Mutations in a minibinder directed at a bL12 C-terminal domain-containing protein

The target was the large ribosomal subunit protein bL12 C-terminal domain-containing protein from Amniota.

Target sequence: MGGMVPGAVPAATAPEAAEEDIPKQKERTHFTVCLTEAKPVDKVKLIKEIKNFVQGINLVQAKKLVESLPQEIKANVAKAEAEKIKQALEAVGGTAVLE

Starting minibinder sequence: SKRRLKRRYRRRLRRFARRLARRYLRSGEEREEFAEFVGESLDFLDDVIDEFPDNEALIEEILEDLMEDLRREVRRIIRKYRQ

Predicted complex (target, then binder):
Amino acid sequence: MGGMVPGAVPAATAPEAAEEDIPKQKERTHFTVCLTEAKPVDKVKLIKEIKNFVQGINLVQAKKLVESLPQEIKANVAKAEAEKIKQALEAVGGTAVLE
Amino acid sequence: SKRRLKRRYRRRLRRFARRLARRYLRSGEEREEFAEFVGESLDFLDDVIDEFPDNEALIEEILEDLMEDLRREVRRIIRKYRQ
């Protein structure tokens, strides 16, 4: 019975060279939040929420933006902020993507 | 009723809009551009009342936002035509 060595440390040969796998998958630090869809029943709430993220926008402009999707809501924001904006838009019936 | 709410809230927004136009706008061009924006704002207010007729707190909040939008639009129009 040519047994394997039980309890041998498989990680004892952990290579330093895991570097070859991930050059194209660096995490992005800044994102653009795009609104791609809006549920009709949530349109008013979504329009109100967009004023919180787009500086200087009025309600009429926000309505037009929601009626002409897809649209960029906010560009070049840090990951944490982008995720908060995405979650806020989704909470009021929007579908948002980070690009 | 939706009709009574619309009449009440539209009257408040129109009254405010007329006050701004009388105080700040001078020419037919300025007034016409502002009237178009007021019309769009009234349409949005109607949409809000149609969707949320029982939520007067929301309707009131939207009215205040629209009034502020009207103030900003007057300033934009003045800047556009008097430069």
């Amino acid at each position: 019975m040519g047994g394997m060595v039980p309890g041998a440390v498989p990680a004892a040969t952990a290579p330093e060279a895991a570097e070859e796998d991930i050059p194209k998958q660096k995490e992005r630090t800044h994102f653009t939040v795009c609104l791609t869809e809006a549920k009709p029943v949530d349109k008013v709430k979504l329009i109100k929420e967009i004023k919180n993220f787009v500086q200087g926008i009025n309600l009429v402009q926000a309505k037009k933006l929601v009626e002409s999707l897809p649209q960029e809501i906010k560009a070049n924001v840090a990951k944490a902020e982008a995720e908060k904006i995405k979650q806020a838009l989704e909470a009021v019936g929007g579908t948002a993507v980070l690009e | 009723s939706k009709r009574r709410l619309k009449r009440r809230y539209r009257r408040r927004l129109r009254r405010f809009a007329r006050r701004l136009a009388r105080r700040y706008l001078r020419s037919g061009e300025e007034r016409e551009e502002f009237a178009e924006f007021v019309g769009e704002s009234l349409d949005f207010l109607d949409d809000v009342i149609d969707e949320f007729p029982d939520n007067e707190a929301l309707i009131e909040e939207i009215l205040e936002d629209l009034m502020e939008d009207l103030r900003r639009e007057v300033r934009r129009i003045i800047r556009k035509y008097r430069q």

All structures and binding effects were computed rather than measured.

The first mutant combined the binder mutations p.Phe37Tyr and p.Asp69Met, and the takeaway was that predicted binding deteriorated sharply. In the starting binder, Phe37 on helix 2 lay against target Asn58 and Val60. Binder Asp69 on helix 3 formed a salt bridge with target Lys51, touched Asn58 and hydrogen-bonded to the Leu59 backbone. The mutant could not be placed reliably. Methionine cannot reproduce the carboxylate's polar bonds, a plausible cost, although neither mutation was tested alone.

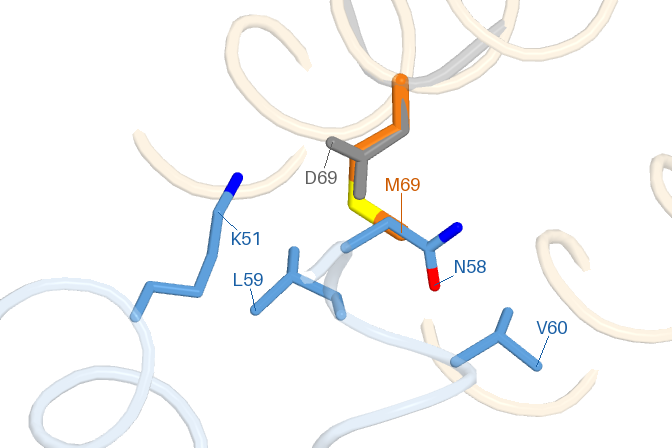
Binder p.Asp69Met overlaid on the earlier pose, with the old side chain in gray, the new one in orange, and target Lys51, Asn58, Leu59 and Val60 in blue. Dashes in these pictures mark polar contacts in a single prediction; the text counts only contacts that most of the models share.

For p.Asp65Tyr, the prediction amounted to a large setback. On binder helix 3, Asp65 had paired with target Lys48 and touched Leu59. Tyrosine gave up the salt bridge and rested against target Lys51 and Leu59, where its large, rigid ring may have fitted poorly.

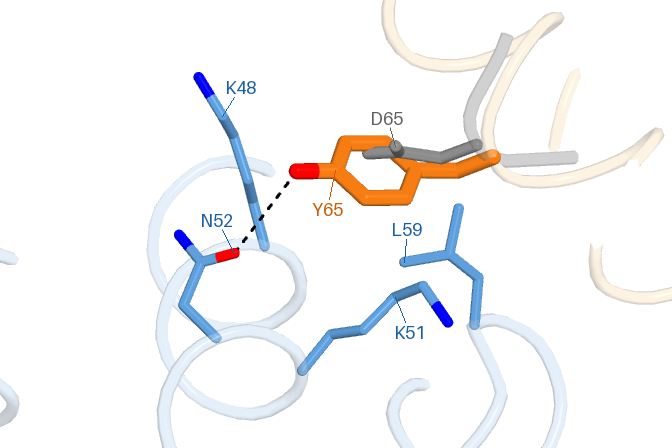
Binder p.Asp65Tyr with target Lys48, Lys51, Asn52 and Leu59.

The pair p.Asp47Glu and p.Val48Phe was evaluated for its effect on binding, and the computed call was unfavorable. On binder helix 2, residue 47 still only grazed target Lys63, and residue 48 still met target Val44. These unchanged contacts did not explain the decline.

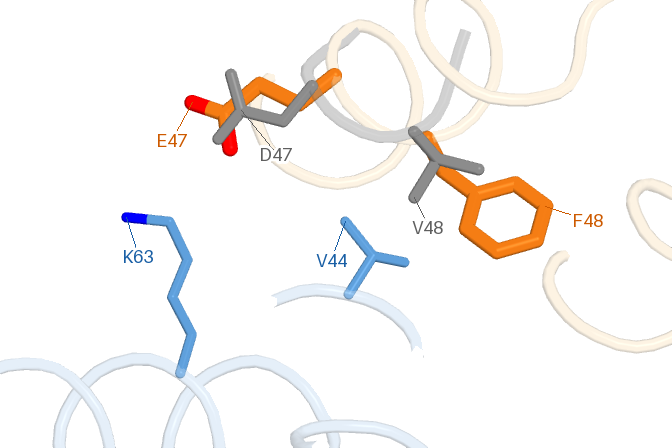
Binder p.Asp47Glu and p.Val48Phe with target Val44 and Lys63.

The mutant carrying p.Asp69His and p.Arg72Phe was predicted to be strongly affinity-lowering. On binder helix 3, Arg72 had made no consistent contact, whereas Asp69 had engaged target Lys51, Asn58 and the Leu59 backbone. No dependable pose emerged. This second failure without the aspartate suggested that its polar bonds mattered, though the added phenylalanine could also have contributed.

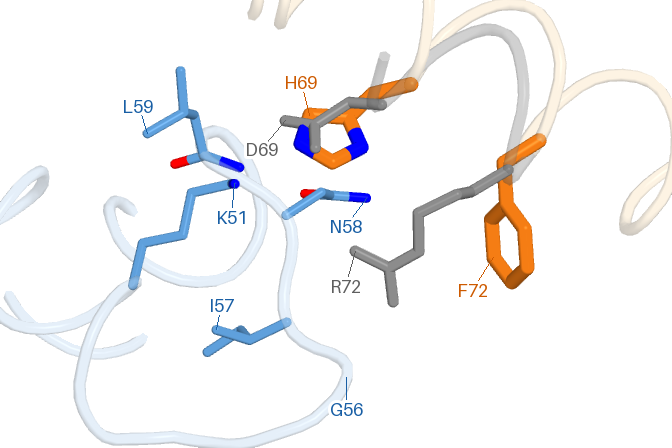
Binder p.Asp69His and p.Arg72Phe with target Lys51 and Gly56 through Leu59.

Introduced together, p.Asp47Glu and p.Asp65Leu were an improvement for predicted binding. Binder Glu47, longer than the aspartate that had grazed target Lys63, formed salt bridges with Lys43 and Lys63, despite lying near the target's like-charged Glu67. Binder Leu65 lost the bridge to target Lys48 but offered a nonpolar partner to Leu59. Either mutation could have helped, although Glu47 had not formed these bridges when paired with p.Val48Phe. Both were carried forward, and this mutant replaced the starting design as the running best.

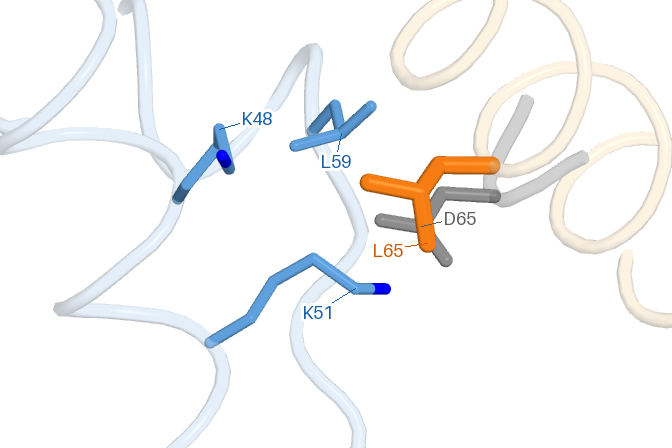
Binder p.Asp65Leu with target Lys48, Lys51 and Leu59.

The p.Lys2Val mutant was predicted to bind about as well as the running best and was not kept. Neither side chain at this site on binder helix 1 made lasting contact with the target.

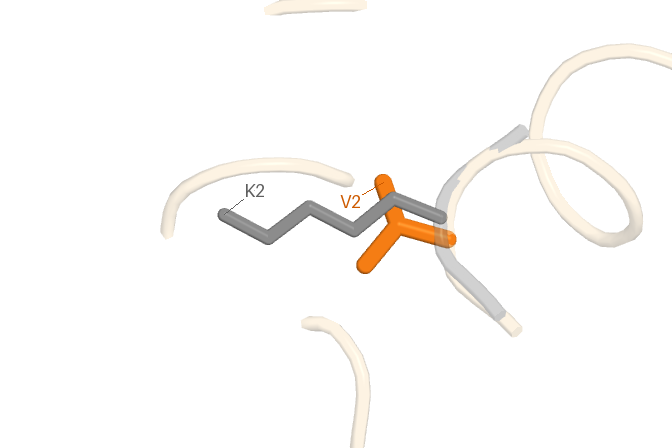
Binder p.Lys2Val, with no target residue near enough to draw.

The takeaway for p.Phe37Met was that modelled binding held steady. On binder helix 2, methionine preserved the ring's contact with target Asn58 but lost that with Val60, suggesting that an aromatic group was dispensable here. The running best retained phenylalanine.

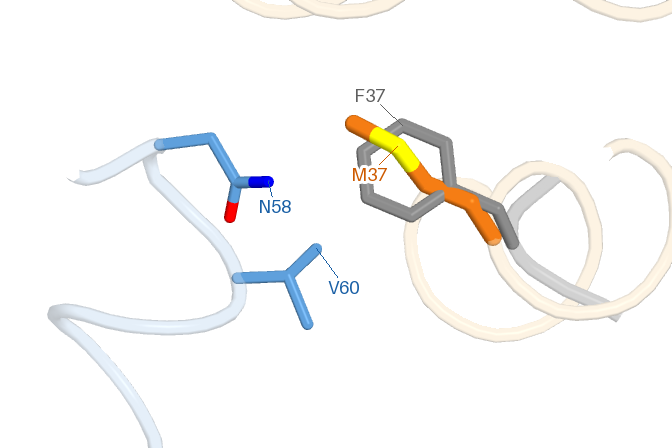
Binder p.Phe37Met with target Asn58 and Val60.

For p.Glu51Ala, the computed result was an improvement. At the end of binder helix 2, glutamate had brushed target Pro40, and alanine only brushed Val44. Elsewhere, however, binder Phe44 gained contact with target Val44, and binder Phe52 with target Lys45. Removing a long, charged side chain may have let these hydrophobic neighbors settle closer. The mutation joined the running best.

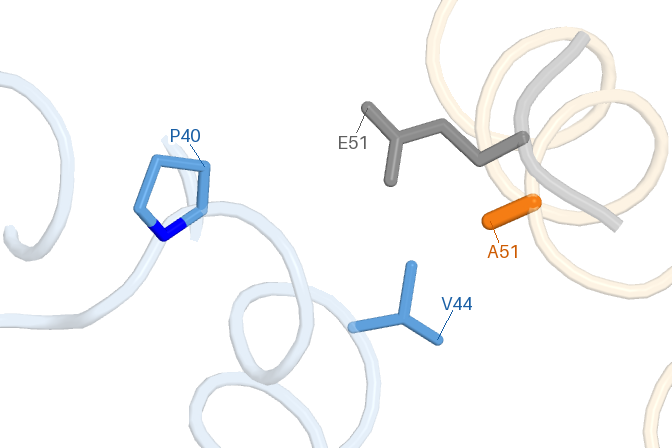
Binder p.Glu51Ala with target Pro40 and Val44.

When p.Phe52Met was evaluated, the predicted effect on binding was neutral. In the binder loop after helix 2, phenylalanine had touched target Val44 and Lys45, while methionine reached only Lys45. Binder Phe44 also lost its packing against target Val44, as did binder Glu47 against target Lys63, at no evident cost. The running best was unchanged.

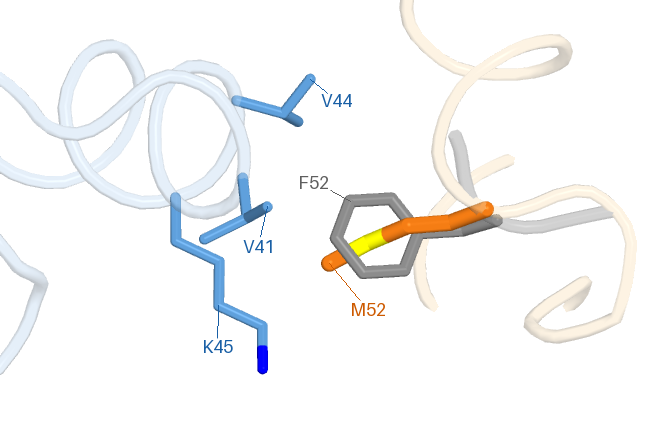
Binder p.Phe52Met with target Val41, Val44 and Lys45.

Mutant p.Leu65Ile was predicted to be affinity-preserving. Isoleucine kept the contact with target Leu59 and added one with Lys51, and binder Ile62 also reached target Leu59. Either branched aliphatic residue thus seemed to suit this helix 3 site, and leucine stayed.

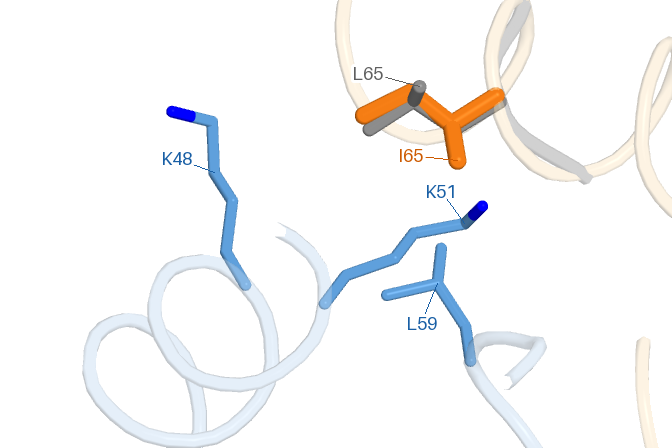
Binder p.Leu65Ile with target Lys48, Lys51 and Leu59.

Introduced into the running best, p.Phe44Gln and p.Glu47Tyr were a major setback for predicted binding. On helix 2, binder Phe44 had nestled among target Val44, Ile47, Leu59 and Lys63, while binder Glu47 had bridged target Lys43 and Lys63. The mutant's placement was too uncertain to assign contacts. A polar amide probably suited the hydrophobic patch poorly, and tyrosine lacked the charge to pair with lysines, but the two effects could not be separated.

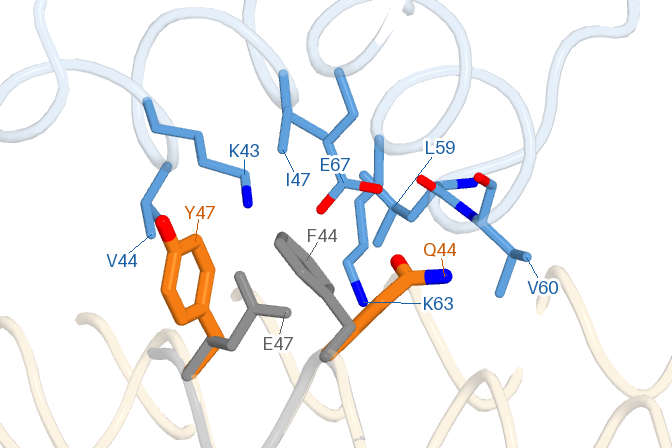
Binder p.Phe44Gln and p.Glu47Tyr overlaid on the earlier pose, with target residues including Lys43, Val44, Ile47, Leu59 and Lys63.

The mutant with p.Phe52Met and p.Leu58Phe was predicted to bind the target better. On binder helix 3, Leu58 had met only target Lys48, whereas phenylalanine spread across Val44, Lys45 and Lys48. Binder Met52 maintained the loop's contacts with target Val44 and Lys45. Binder Glu47 and Ala51 closed onto target Val44, although Glu47 lost its packing against Lys63. Because p.Phe52Met alone had been neutral, the gain likely came from the new ring covering valine and the nonpolar stems of the lysines, perhaps with help from methionine. Both mutations entered the running best.

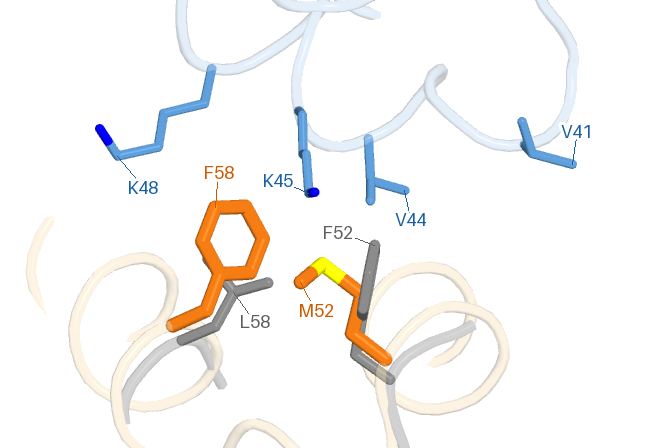
Binder p.Phe52Met and p.Leu58Phe with target Val41, Val44, Lys45 and Lys48.

The takeaway for p.Glu61Leu was that expected binding changed little. Glu61 on binder helix 3 had lain along target Lys48 and formed a salt bridge with it, while leucine scarcely reached it. That bridge therefore appeared dispensable, but the mutation was not adopted.

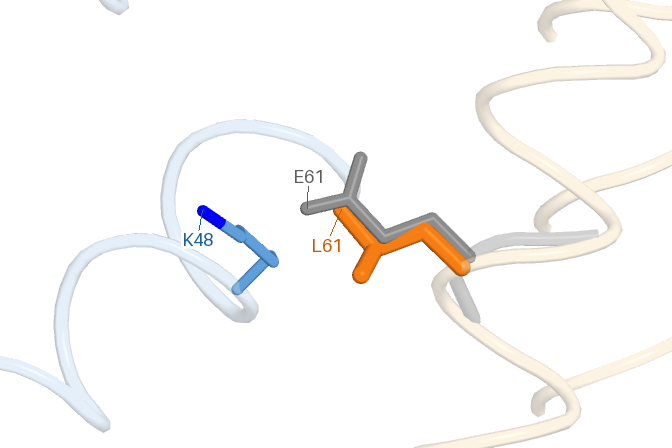
Binder p.Glu61Leu with target Lys48.

For p.Phe58Ile with p.Ile62Leu, the prediction was a severe setback. On binder helix 3, residue 58 kept target Val44 but released Lys45 and Lys48, and residue 62 lost its hold on Lys48. Binder Phe44, Glu47 and Ala51 also lost contact with target Val44. Both replacements were hydrophobic, so shape probably mattered, though neither could be blamed individually.

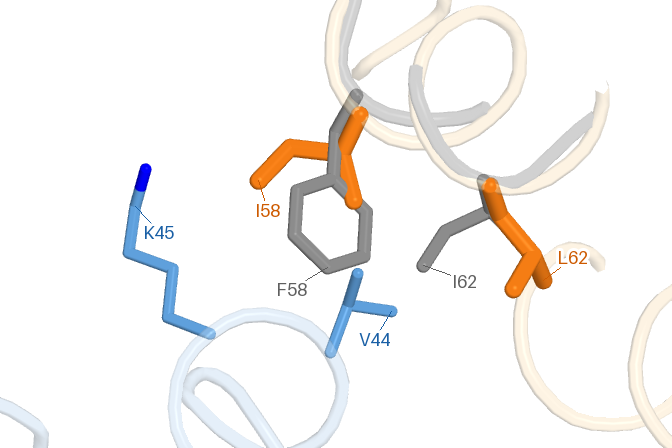
Binder p.Phe58Ile and p.Ile62Leu with target Val44 and Lys45, the old binder overlaid on the new pose.

The combination of p.Val48Ile and p.Phe58Tyr was evaluated, and the computed call was strongly unfavorable. Binder Ile48 still met target Val44, but binder Tyr58 retained only target Lys48, losing Val44 and Lys45. Binder Phe44 and Glu47 slipped off target Val44, while Glu47 regained its packing against Lys63. The added hydroxyl, the extra bulk at binder position 48, or both may have disturbed a close fit.

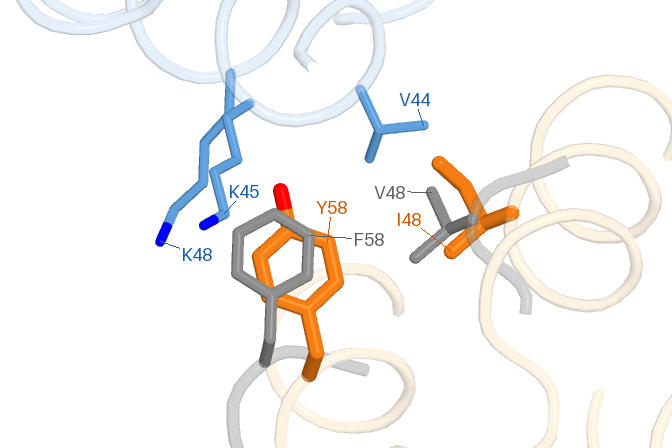
Binder p.Phe58Tyr and p.Val48Ile with target Val44, Lys45 and Lys48.

Mutant p.Ser41Ala was classed as affinity-preserving in the predictions and was not retained. Both small side chains on binder helix 2 only skimmed target Val60, so the serine hydroxyl apparently contributed little.

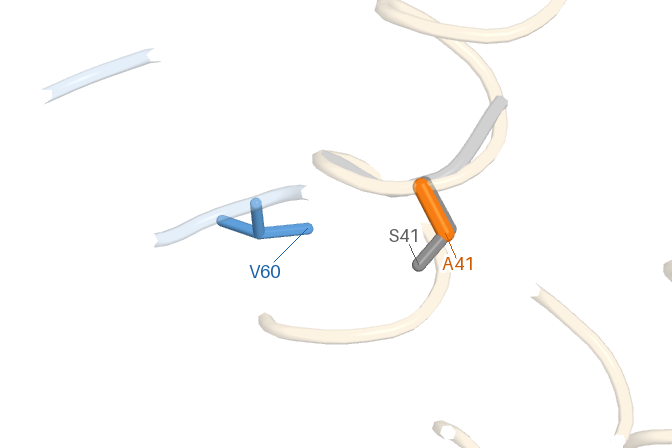
Binder p.Ser41Ala with target Val60.

The best design overall carried p.Asp47Glu, p.Glu51Ala, p.Phe52Met, p.Leu58Phe and p.Asp65Leu. It was predicted to bind far better than the starting design, through a confidently modelled interface.

Final minibinder sequence: SKRRLKRRYRRRLRRFARRLARRYLRSGEEREEFAEFVGESLDFLDEVIDAMPDNEAFIEEILELLMEDLRREVRRIIRKYRQ

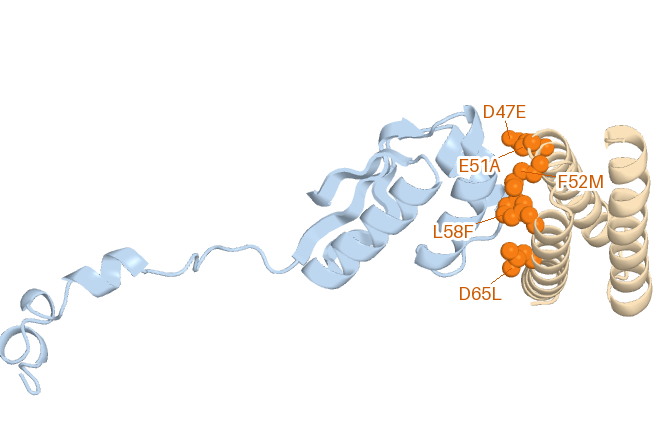
The whole final complex, with the target in pale blue, the binder in pale orange and side chains that differ from the start as orange spheres.

Taken together, the predictions favored a binder whose helices 2 and 3 covered the hydrophobic surface of target Val44, Ile47 and Leu59 while offering acidic partners to nearby lysines. On the binder, the preferred nonpolar face comprised phenylalanine at 44 and 58, compact Val48 and Ala51, aliphatic Ile62 and Leu66, and leucine or isoleucine at 65. The favored polar contacts came from binder Asp69, engaging target Lys51 and the Leu59 backbone, and binder Glu47, bridging target Lys43 and Lys63. Binder Glu40 also paired with target Lys64 but was never varied. Binder positions 37 and 52 accepted phenylalanine or methionine, and 61 did not need its charge.

The predictions disfavored tyrosine at binder position 65. On the less direct evidence of double mutants, they also argued against replacing binder Asp69, putting a polar residue at 44 or tyrosine at 47, enlarging Val48, or making even conservative exchanges at Phe58 and Ile62.